The target is a bacterial polymerase beta nucleotidyltransferase domain-containing protein. Its site centers on a helix that turns into a strand near the C-terminus, with neighboring helices and strands completing the surface.

Target sequence: MTQPVNLAARRTAYAKALQDALQRILVQLRQMPEVERVILFGSYAAGRQDLFTDLDLLVVMDSTEDFVTRTAKLRQRLSAGVDFDLLVYTPEEFTQMQDRGFLRHILATGTVLYERERATGG

The binder is a nanobody that starts as: EVQLLESGGGLVQPGGSLRLSCAASGFLFSIFAMSWVRQAPGKGPEWVSGIMGFDGRTYYADSVKGRFTISRDNSKNTLYLQMNSLRAEDTAVYYCARTFFFDGRVYIQYRGQGTLVTVSS

Modelled complex:
């Protein structure tokens, strides 16, 4: 007798895979001295744990490369085990971000997963 | 289905102590910044204290520094507020909140139902 696919069991396994991937990504990012800040946002941060849930990560890091190049290079350096979305900004670009829709989304769902200590300035 | 459930409020005399608790569910508690926010009768909401998810760093409003201590137990998905040396002006409904600290501001993403603290002589 064949058992039907158990969607609840599949969701539980995927939720664990997302959690494990997030921890793996964070361990790798914390070892990179150029990384200033890591923000999780989007559906996973909002609490979704269905099979359509994605990890959405925003990384603020020092870089002299353009957005596309540095995002592609950082993605190649990360080992996650699941697909994830990645945005990589320099500190200057992040400070100057003016897309209110995207910023609102981050504020509503996001959390800082890592932030490098530095002296506060006025 | 983020859920936050506060408890521990009550009537206490000035100078007394209370410990508030907040049971959290529906999200990965350990990675999110959490806060206590209060609202006194006739006043707007006031952020009281926050604790970051990843580094556990704590922050306090000036009105409560030295008297209140925020903490969390990630193994129990529980946020706490230890309130000592209570004053009449601490009378408020206290809310547990999942918050995001950004650009020097605190943004409330989810809030519980609140627990009433009354400090009366």
């Amino acid at each position: 007798m064949t058992q039907p696919v158990n969607l609840a069991a599949r969701r539980t396994a995927y939720a664990k895979a997302l959690q494990d991937a997030l921890q793996r990504i964070l361990v790798q990012l914390r070892q990179m001295p150029e990384v200033e800040r890591v923000i999780l946002f989007g559906s996973y941060a909002a609490g979704r744990q269905d099979l359509f849930t994605d990890l959405d990560l925003l990384v603020v890091m020092d870089s002299t490369e353009d957005f596309v190049t540095r995002t592609a290079k950082l993605r190649q350096r990360l080992s996650a085990g699941v697909d994830f979305d990645l945005l990589v900004y320099t500190p200057e670009e992040f400070t100057q971000m003016q897309d209110r829709g995207f910023l609102r989304h981050i504020l509503a769902t996001g959390t800082v997963l890592y932030e490098r200590e530095r002296a506060t300035g006025g | 289905e983020v859920q936050l459930l506060e408890s521990g409020g009550g009537l206490v005399q000035p100078g007394g102590s209370l410990r508030l608790s907040c049971a959290a569910s529906g999200f990965l508690f350990s990675i999110f910044a959490m806060s206590w926010v209060r609202q006194a009768p006739g006043k707007g909401p006031e952020w009281v204290s926050g604790i970051m998810g990843f580094d556990g760093r704590t922050y306090y409003a000036d009105s409560v520094k030295g008297r209140f201590t925020i903490s969390r137990d990630n193994s129990k998905n529980t946020l706490y507020l230890q309130m000592n040396s209570l004053r009449a002006e601490d009378t408020a409904v206290y809310y547990c909140a999942r918050t995001f600290f950004f650009d020097g501001r605190v943004y409330i993403q989810y809030r519980g139902q609140g627990t009433l603290v009354t400090v009366s002589s």

Numbering is sequential along each chain, with no antibody scheme. The structures are computed, so every effect on binding is a prediction rather than a measurement.

Initially, the binder's CDR3 lays Phe100, Phe102 and Tyr107 around target Leu107, while its Arg98, Gln109 and Tyr110 hydrogen-bond to the target backbone. Ile31 of CDR1 and Phe54 of CDR2 meet the target strand at Leu113.

In round 1, once Ile31Leu + Met52Arg + Phe54Tyr + Phe100Ile is made, the predicted interaction is severely undermined. Binder Phe100 had nestled among target Ile39, Ile106, Leu107 and Val112, and binder Met52 had grazed that valine. The variant cannot be placed reliably, so its contacts cannot single out a culprit.

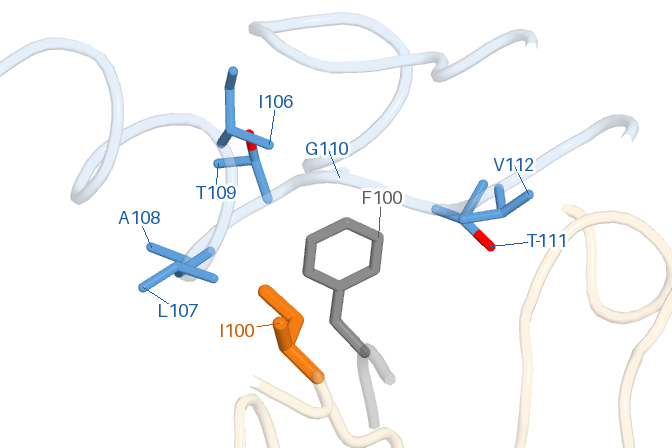
Phe100Ile is overlaid on the earlier pose beside target Ile106 to Val112, with the old side chain gray, the new one orange and target residues blue. Here and below, any dashes link polar atoms that lie close in one sampled model; only those that persist from model to model count as bonds in the text.

If the binder undergoes Phe32Val + Arg98Lys + Gln109Ser + Tyr110Phe in round 2, its complex is expected to form far less readily. No dependable pose emerges. These substitutions alter the groups bonding to the backbone of target Ala45, Ala46, Leu107 and Gly110, and remove a ring from target Thr111, so the damage may be cumulative.

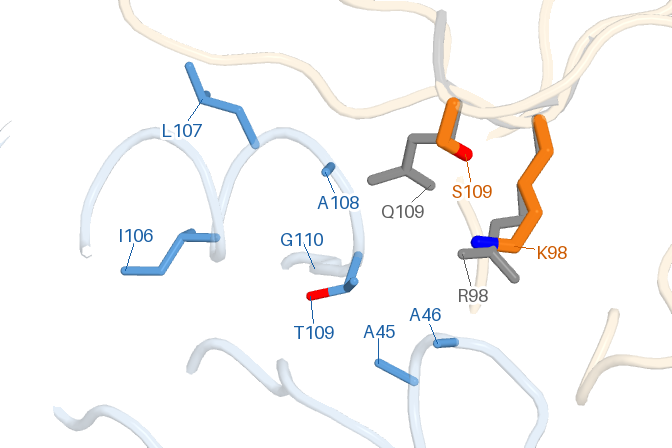
Gln109Ser and Arg98Lys are overlaid on the earlier pose near target Ala45, Leu107 and Gly110.

According to the structural model, Ile31Leu + Phe32Pro + Phe102Tyr + Tyr110Val in round 3 sharply decreases binding, leaving the pose uncertain. Proline could distort CDR1 beside target Thr111, and valine cannot reproduce the tyrosine's hydrogen bond to target Ala46, but neither effect is isolated.

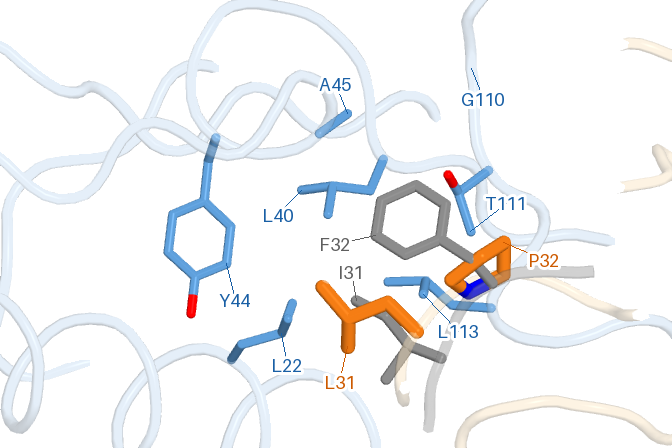
Ile31Leu and Phe32Pro appear with target Ala45, Thr111 and Leu113.

With Gln109Asn in place in round 4, predicted binding falls steeply. The glutamine had hydrogen-bonded to the backbone of target Leu107 and Gly110, where the helix ends. There is no trustworthy new pose, but asparagine carries the same amide on a shorter stalk, suggesting that reach matters.

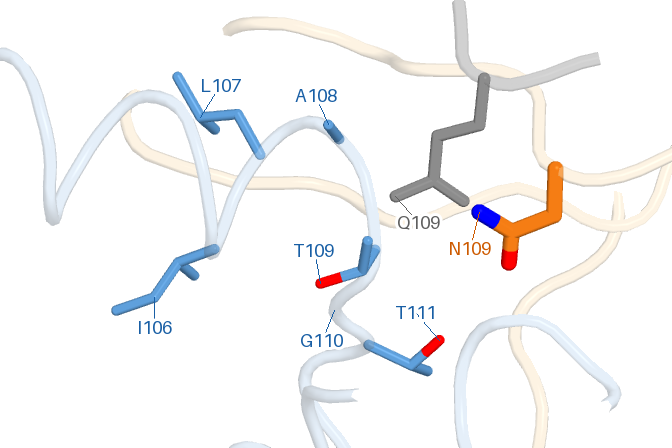
Gln109Asn is shown beside target Leu107 to Gly110.

Round 5's Leu28Ser + Phe54Pro + Phe100Tyr + Tyr107Leu variant is predicted to bind far worse. The replaced side chains had touched target Gln19, Leu113 and the hydrophobic patch around Leu107. With all three CDRs changed and no settled pose, the cause stays open.

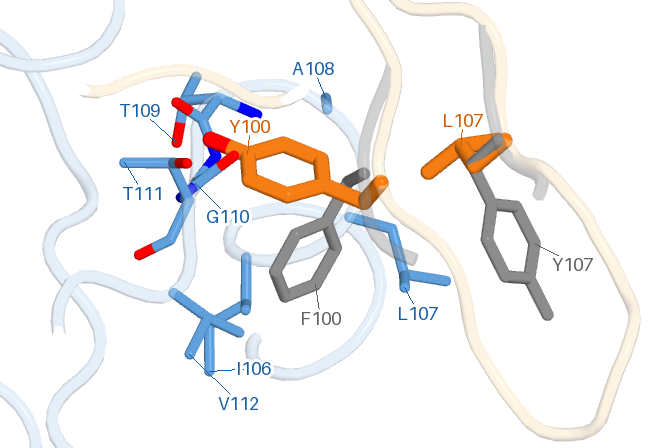
Phe100Tyr and Tyr107Leu are overlaid on the earlier pose along target Ile106 to Val112.

Once Phe100Arg is made in round 6, the modeled interaction is badly weakened, and the binder finds no convincing position. The likely problem is the cost of burying a charge where the ring lay among target Ile39, Ile106 and Leu107.

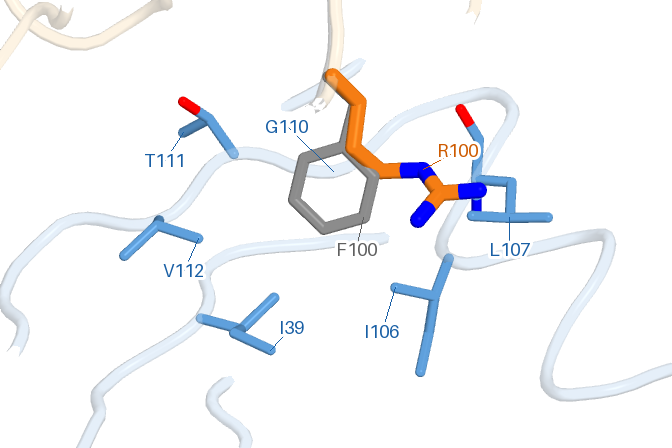
Phe100Arg is overlaid on the earlier pose among target Ile39, Ile106, Leu107 and Val112.

If the binder takes Phe100Met in round 7, its complex is predicted to form more readily. Methionine keeps target Ile106, Leu107, Gly110 and Thr111, giving up Ile39 and Val112. Meanwhile, binder Arg98 gains a hydrogen bond to the backbone of target Thr109, and binder Asp103 a salt bridge with target Arg37. A flexible nonpolar side chain may let CDR3 settle better. This becomes the current lead.

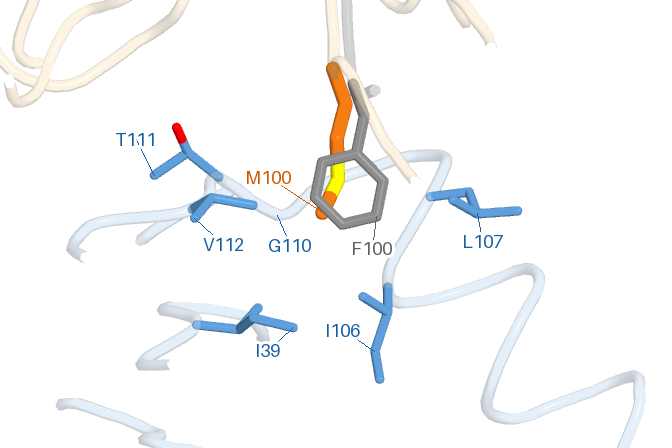
Phe100Met is shown with target Ile39, Ile106, Leu107 and Thr111.

According to the model, Tyr107Leu in round 8 greatly decreases binding. The tyrosine had rested on target Leu107, and without it the pose is unresolved. A broad ring probably covers that leucine in a way a smaller, branched side chain cannot.

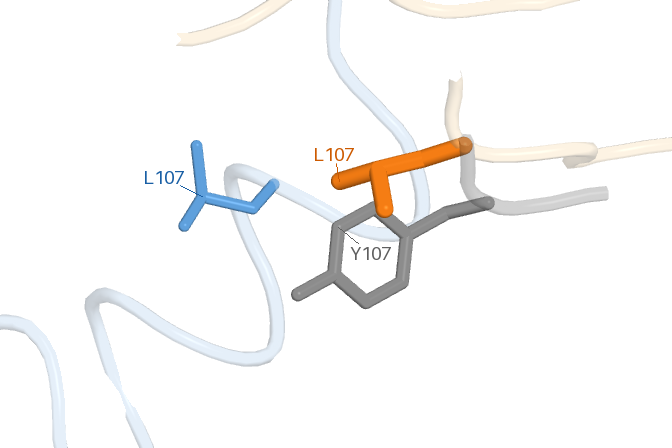
The binder's Tyr107Leu appears beside target Leu107.

With Met100Pro in place in round 9, predicted binding stays about level. Proline retains only target Leu107 from the methionine's packing, but gains a backbone hydrogen bond with target Val112. The binder shifts, its Ala33 replacing its Ile31 in bonding to target Thr111. Gains and losses seem to cancel, and the current lead keeps Met100.

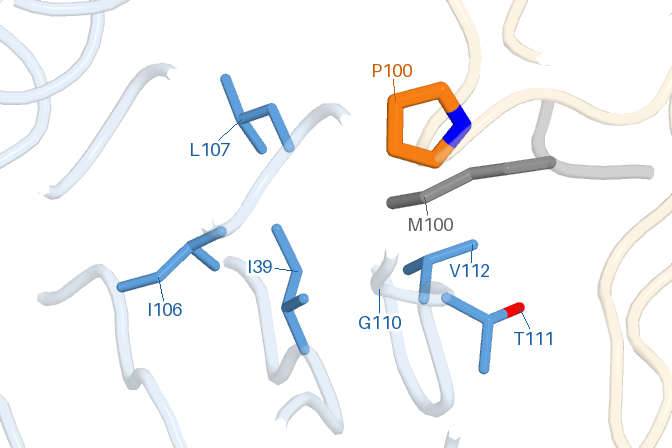
Met100Pro is shown with target Ile106, Leu107 and Val112.

The Phe102Leu variant of round 10 is predicted to bind better. Leucine holds on to target Phe94 and Leu107 while trading Leu103 for Arg37, and binder Phe54 now reaches target Glu115. The new fit apparently outweighs lost contacts with target Thr109 and the approach of binder Asp103 to the similarly charged target Glu115. Leu102 joins Met100 in the current lead.

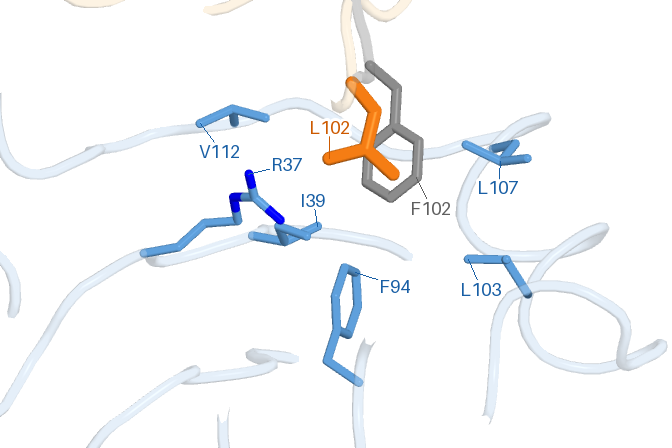
Phe102Leu appears among target Arg37, Phe94, Leu103 and Leu107.

Once Met100Tyr is made in round 11, the predicted interaction is weakened. Tyrosine touches target Leu107 and Val112 but loses Ile39, Ile106, Gly110 and Thr111. The binder moves, and its Ile31 leaves the strand, although its Asp55 gains a salt bridge with target Arg30. The bulky, hydroxyl-tipped ring probably fits this patch poorly.

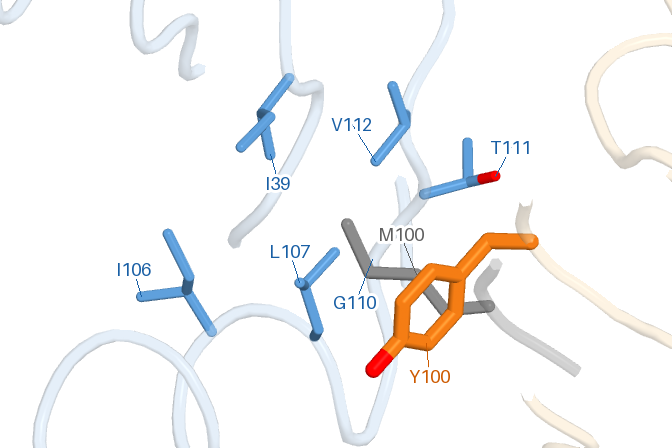
Met100Tyr is shown with target Ile39, Ile106, Leu107 and Val112.

If the binder undergoes Phe54Tyr in round 12, its complex is expected to form about as readily. Either ring lies along target Val112 to Glu115, so the hydroxyl seems merely tolerated. The current lead is unchanged.

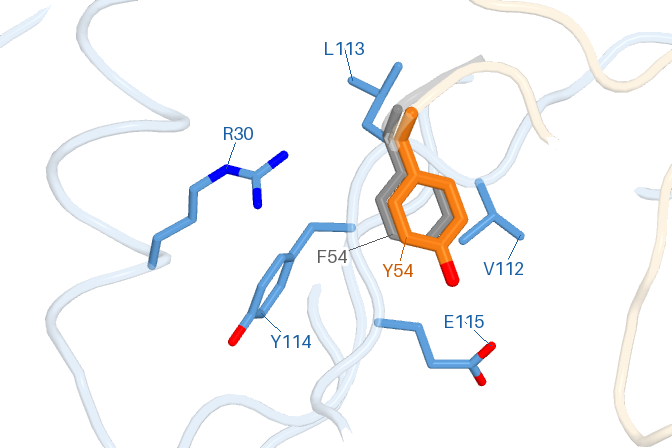
Phe54Tyr appears alongside target Val112 to Glu115.

In the structural model, Arg98Leu in round 13 decreases binding drastically and leaves no reliable pose. In the current lead, this arginine only brushes target Ala45, Ala108 and Thr109, so its contacts do not explain a loss this large. It may help shape CDR3.

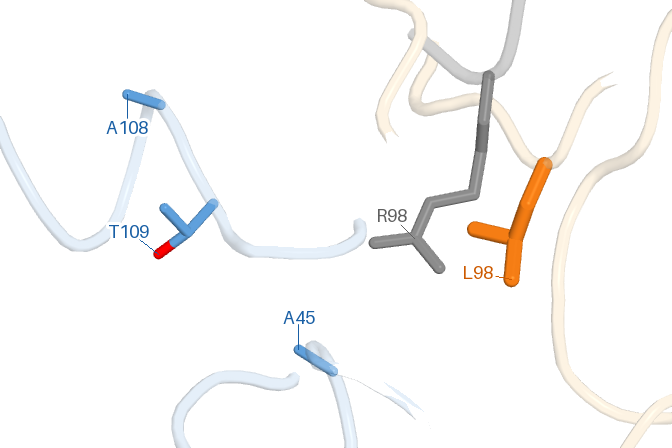
Arg98Leu is shown near target Ala45, Ala108 and Thr109.

With Met100Phe in place in round 14, predicted binding plunges. The methionine's packing from target Ile39 to Thr111 gives way to an uncertain pose. The starting binder accommodated Phe100 alongside Phe102, whereas this one carries Leu102, which suggests that these positions are coupled.

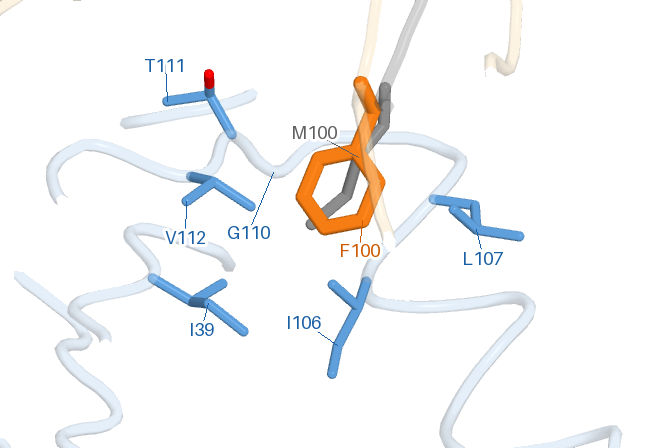
Met100Phe appears among target Ile39, Ile106, Leu107 and Thr111.

Round 15's Gly26Leu + Phe32Ser + Phe101Gly + Leu102Val variant is predicted to bind worse. Binder Ser32 loses target Ala45 and scarcely reaches Thr111, while binder Val102 loses target Arg37. Binder positions 26 and 101 make little or no contact either way. The pose shifts and binder Ile31 again leaves the strand, perhaps because the smaller side chains together give less support.

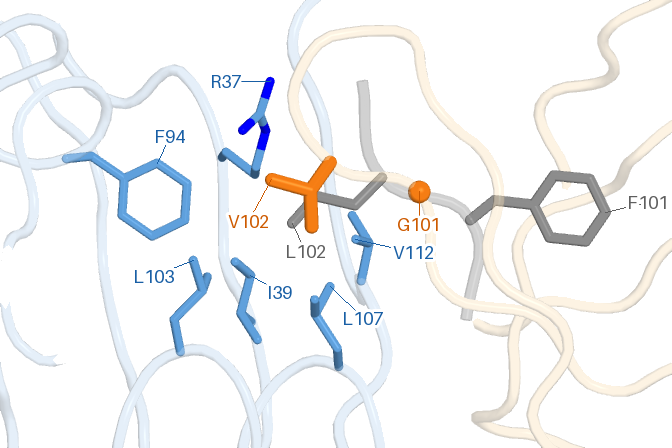
Leu102Val and Phe101Gly are shown with target Arg37, Phe94, Leu107 and Val112.

Once Phe54Val is made in round 16, the modeled interaction is undermined. The ring had spanned target Val112 to Glu115, but valine reaches only Leu113 and appears too small to cover the strand.

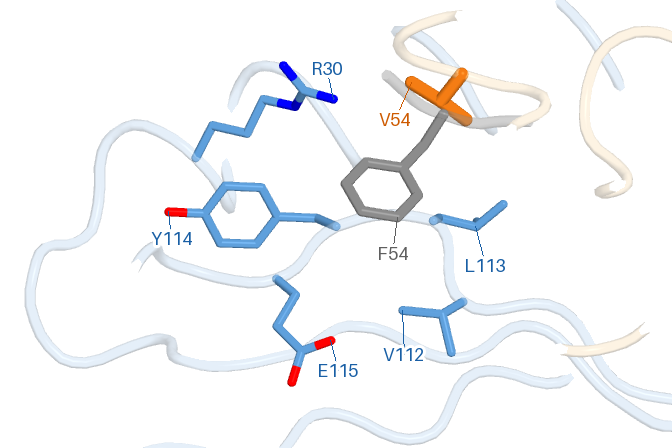
Phe54Val appears alongside target Val112 to Glu115.

If the binder takes Ile31Leu + Phe54Tyr + Met100Ile + Phe101Ile in round 17, its complex is predicted to form more readily. Binder Leu31 keeps the backbone hydrogen bond to target Thr111, and binder Tyr54 adds one to the backbone of target Glu115. Binder Ile100 sits on target Leu107, Thr111 and Val112, releasing Ile39, Ile106 and Gly110. Binder position 101 still just grazes target Val112, and binder Phe32 loses target Ala45. Phe54Tyr alone was neutral, and no single substitution can be credited. The whole set is carried forward.

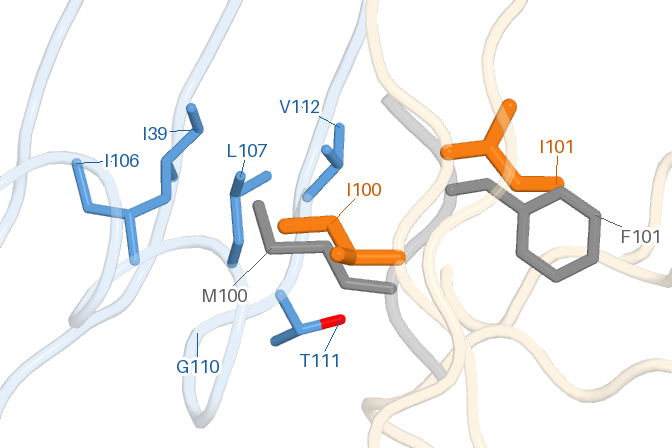
Met100Ile and Phe101Ile are shown with target Leu107, Thr111 and Val112.

This design is the best overall, with a confidently modeled interface and far better predicted binding than the start, from which it differs by Ile31Leu + Phe54Tyr + Phe100Ile + Phe101Ile + Phe102Leu. Three of those also appeared in round 1, so that loss probably reflects Met52Arg, the phenylalanines then at binder positions 101 and 102, or both.

Final sequence: EVQLLESGGGLVQPGGSLRLSCAASGFLFSLFAMSWVRQAPGKGPEWVSGIMGYDGRTYYADSVKGRFTISRDNSKNTLYLQMNSLRAEDTAVYYCARTIILDGRVYIQYRGQGTLVTVSS

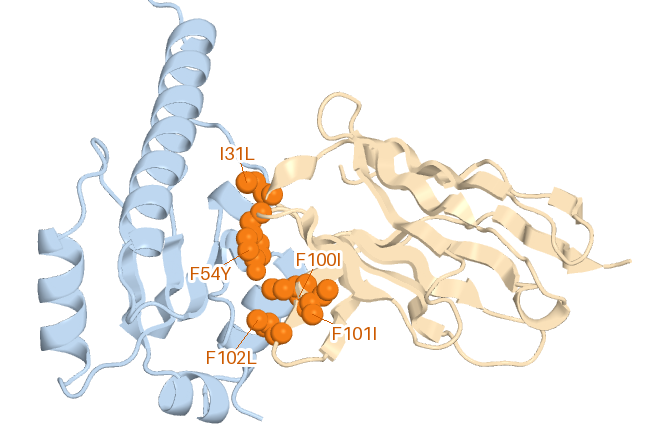
The final complex shows the target in pale blue and the binder in pale orange, with side chains that differ from the start as orange spheres.

The predictions favor a binder that surrounds target Leu107 with hydrophobic side chains: methionine or, in the final combination, isoleucine at 100, leucine at 102 and tyrosine at 107. Along the target strand, they favor an aromatic ring at binder position 54 and an aliphatic residue at 31 that keeps the backbone hydrogen bond to target Thr111. Binder Gln109 should retain its reach to the helix end, and Arg98 should stay despite its sparse contacts. Salt bridges from binder Asp103 to target Arg37 and binder Arg57 to target Glu117 accompany the best design, though neither is tested directly. The changes to avoid are arginine or tyrosine at binder position 100, phenylalanine there alongside Leu102, and smaller side chains at 54, 107 or 109.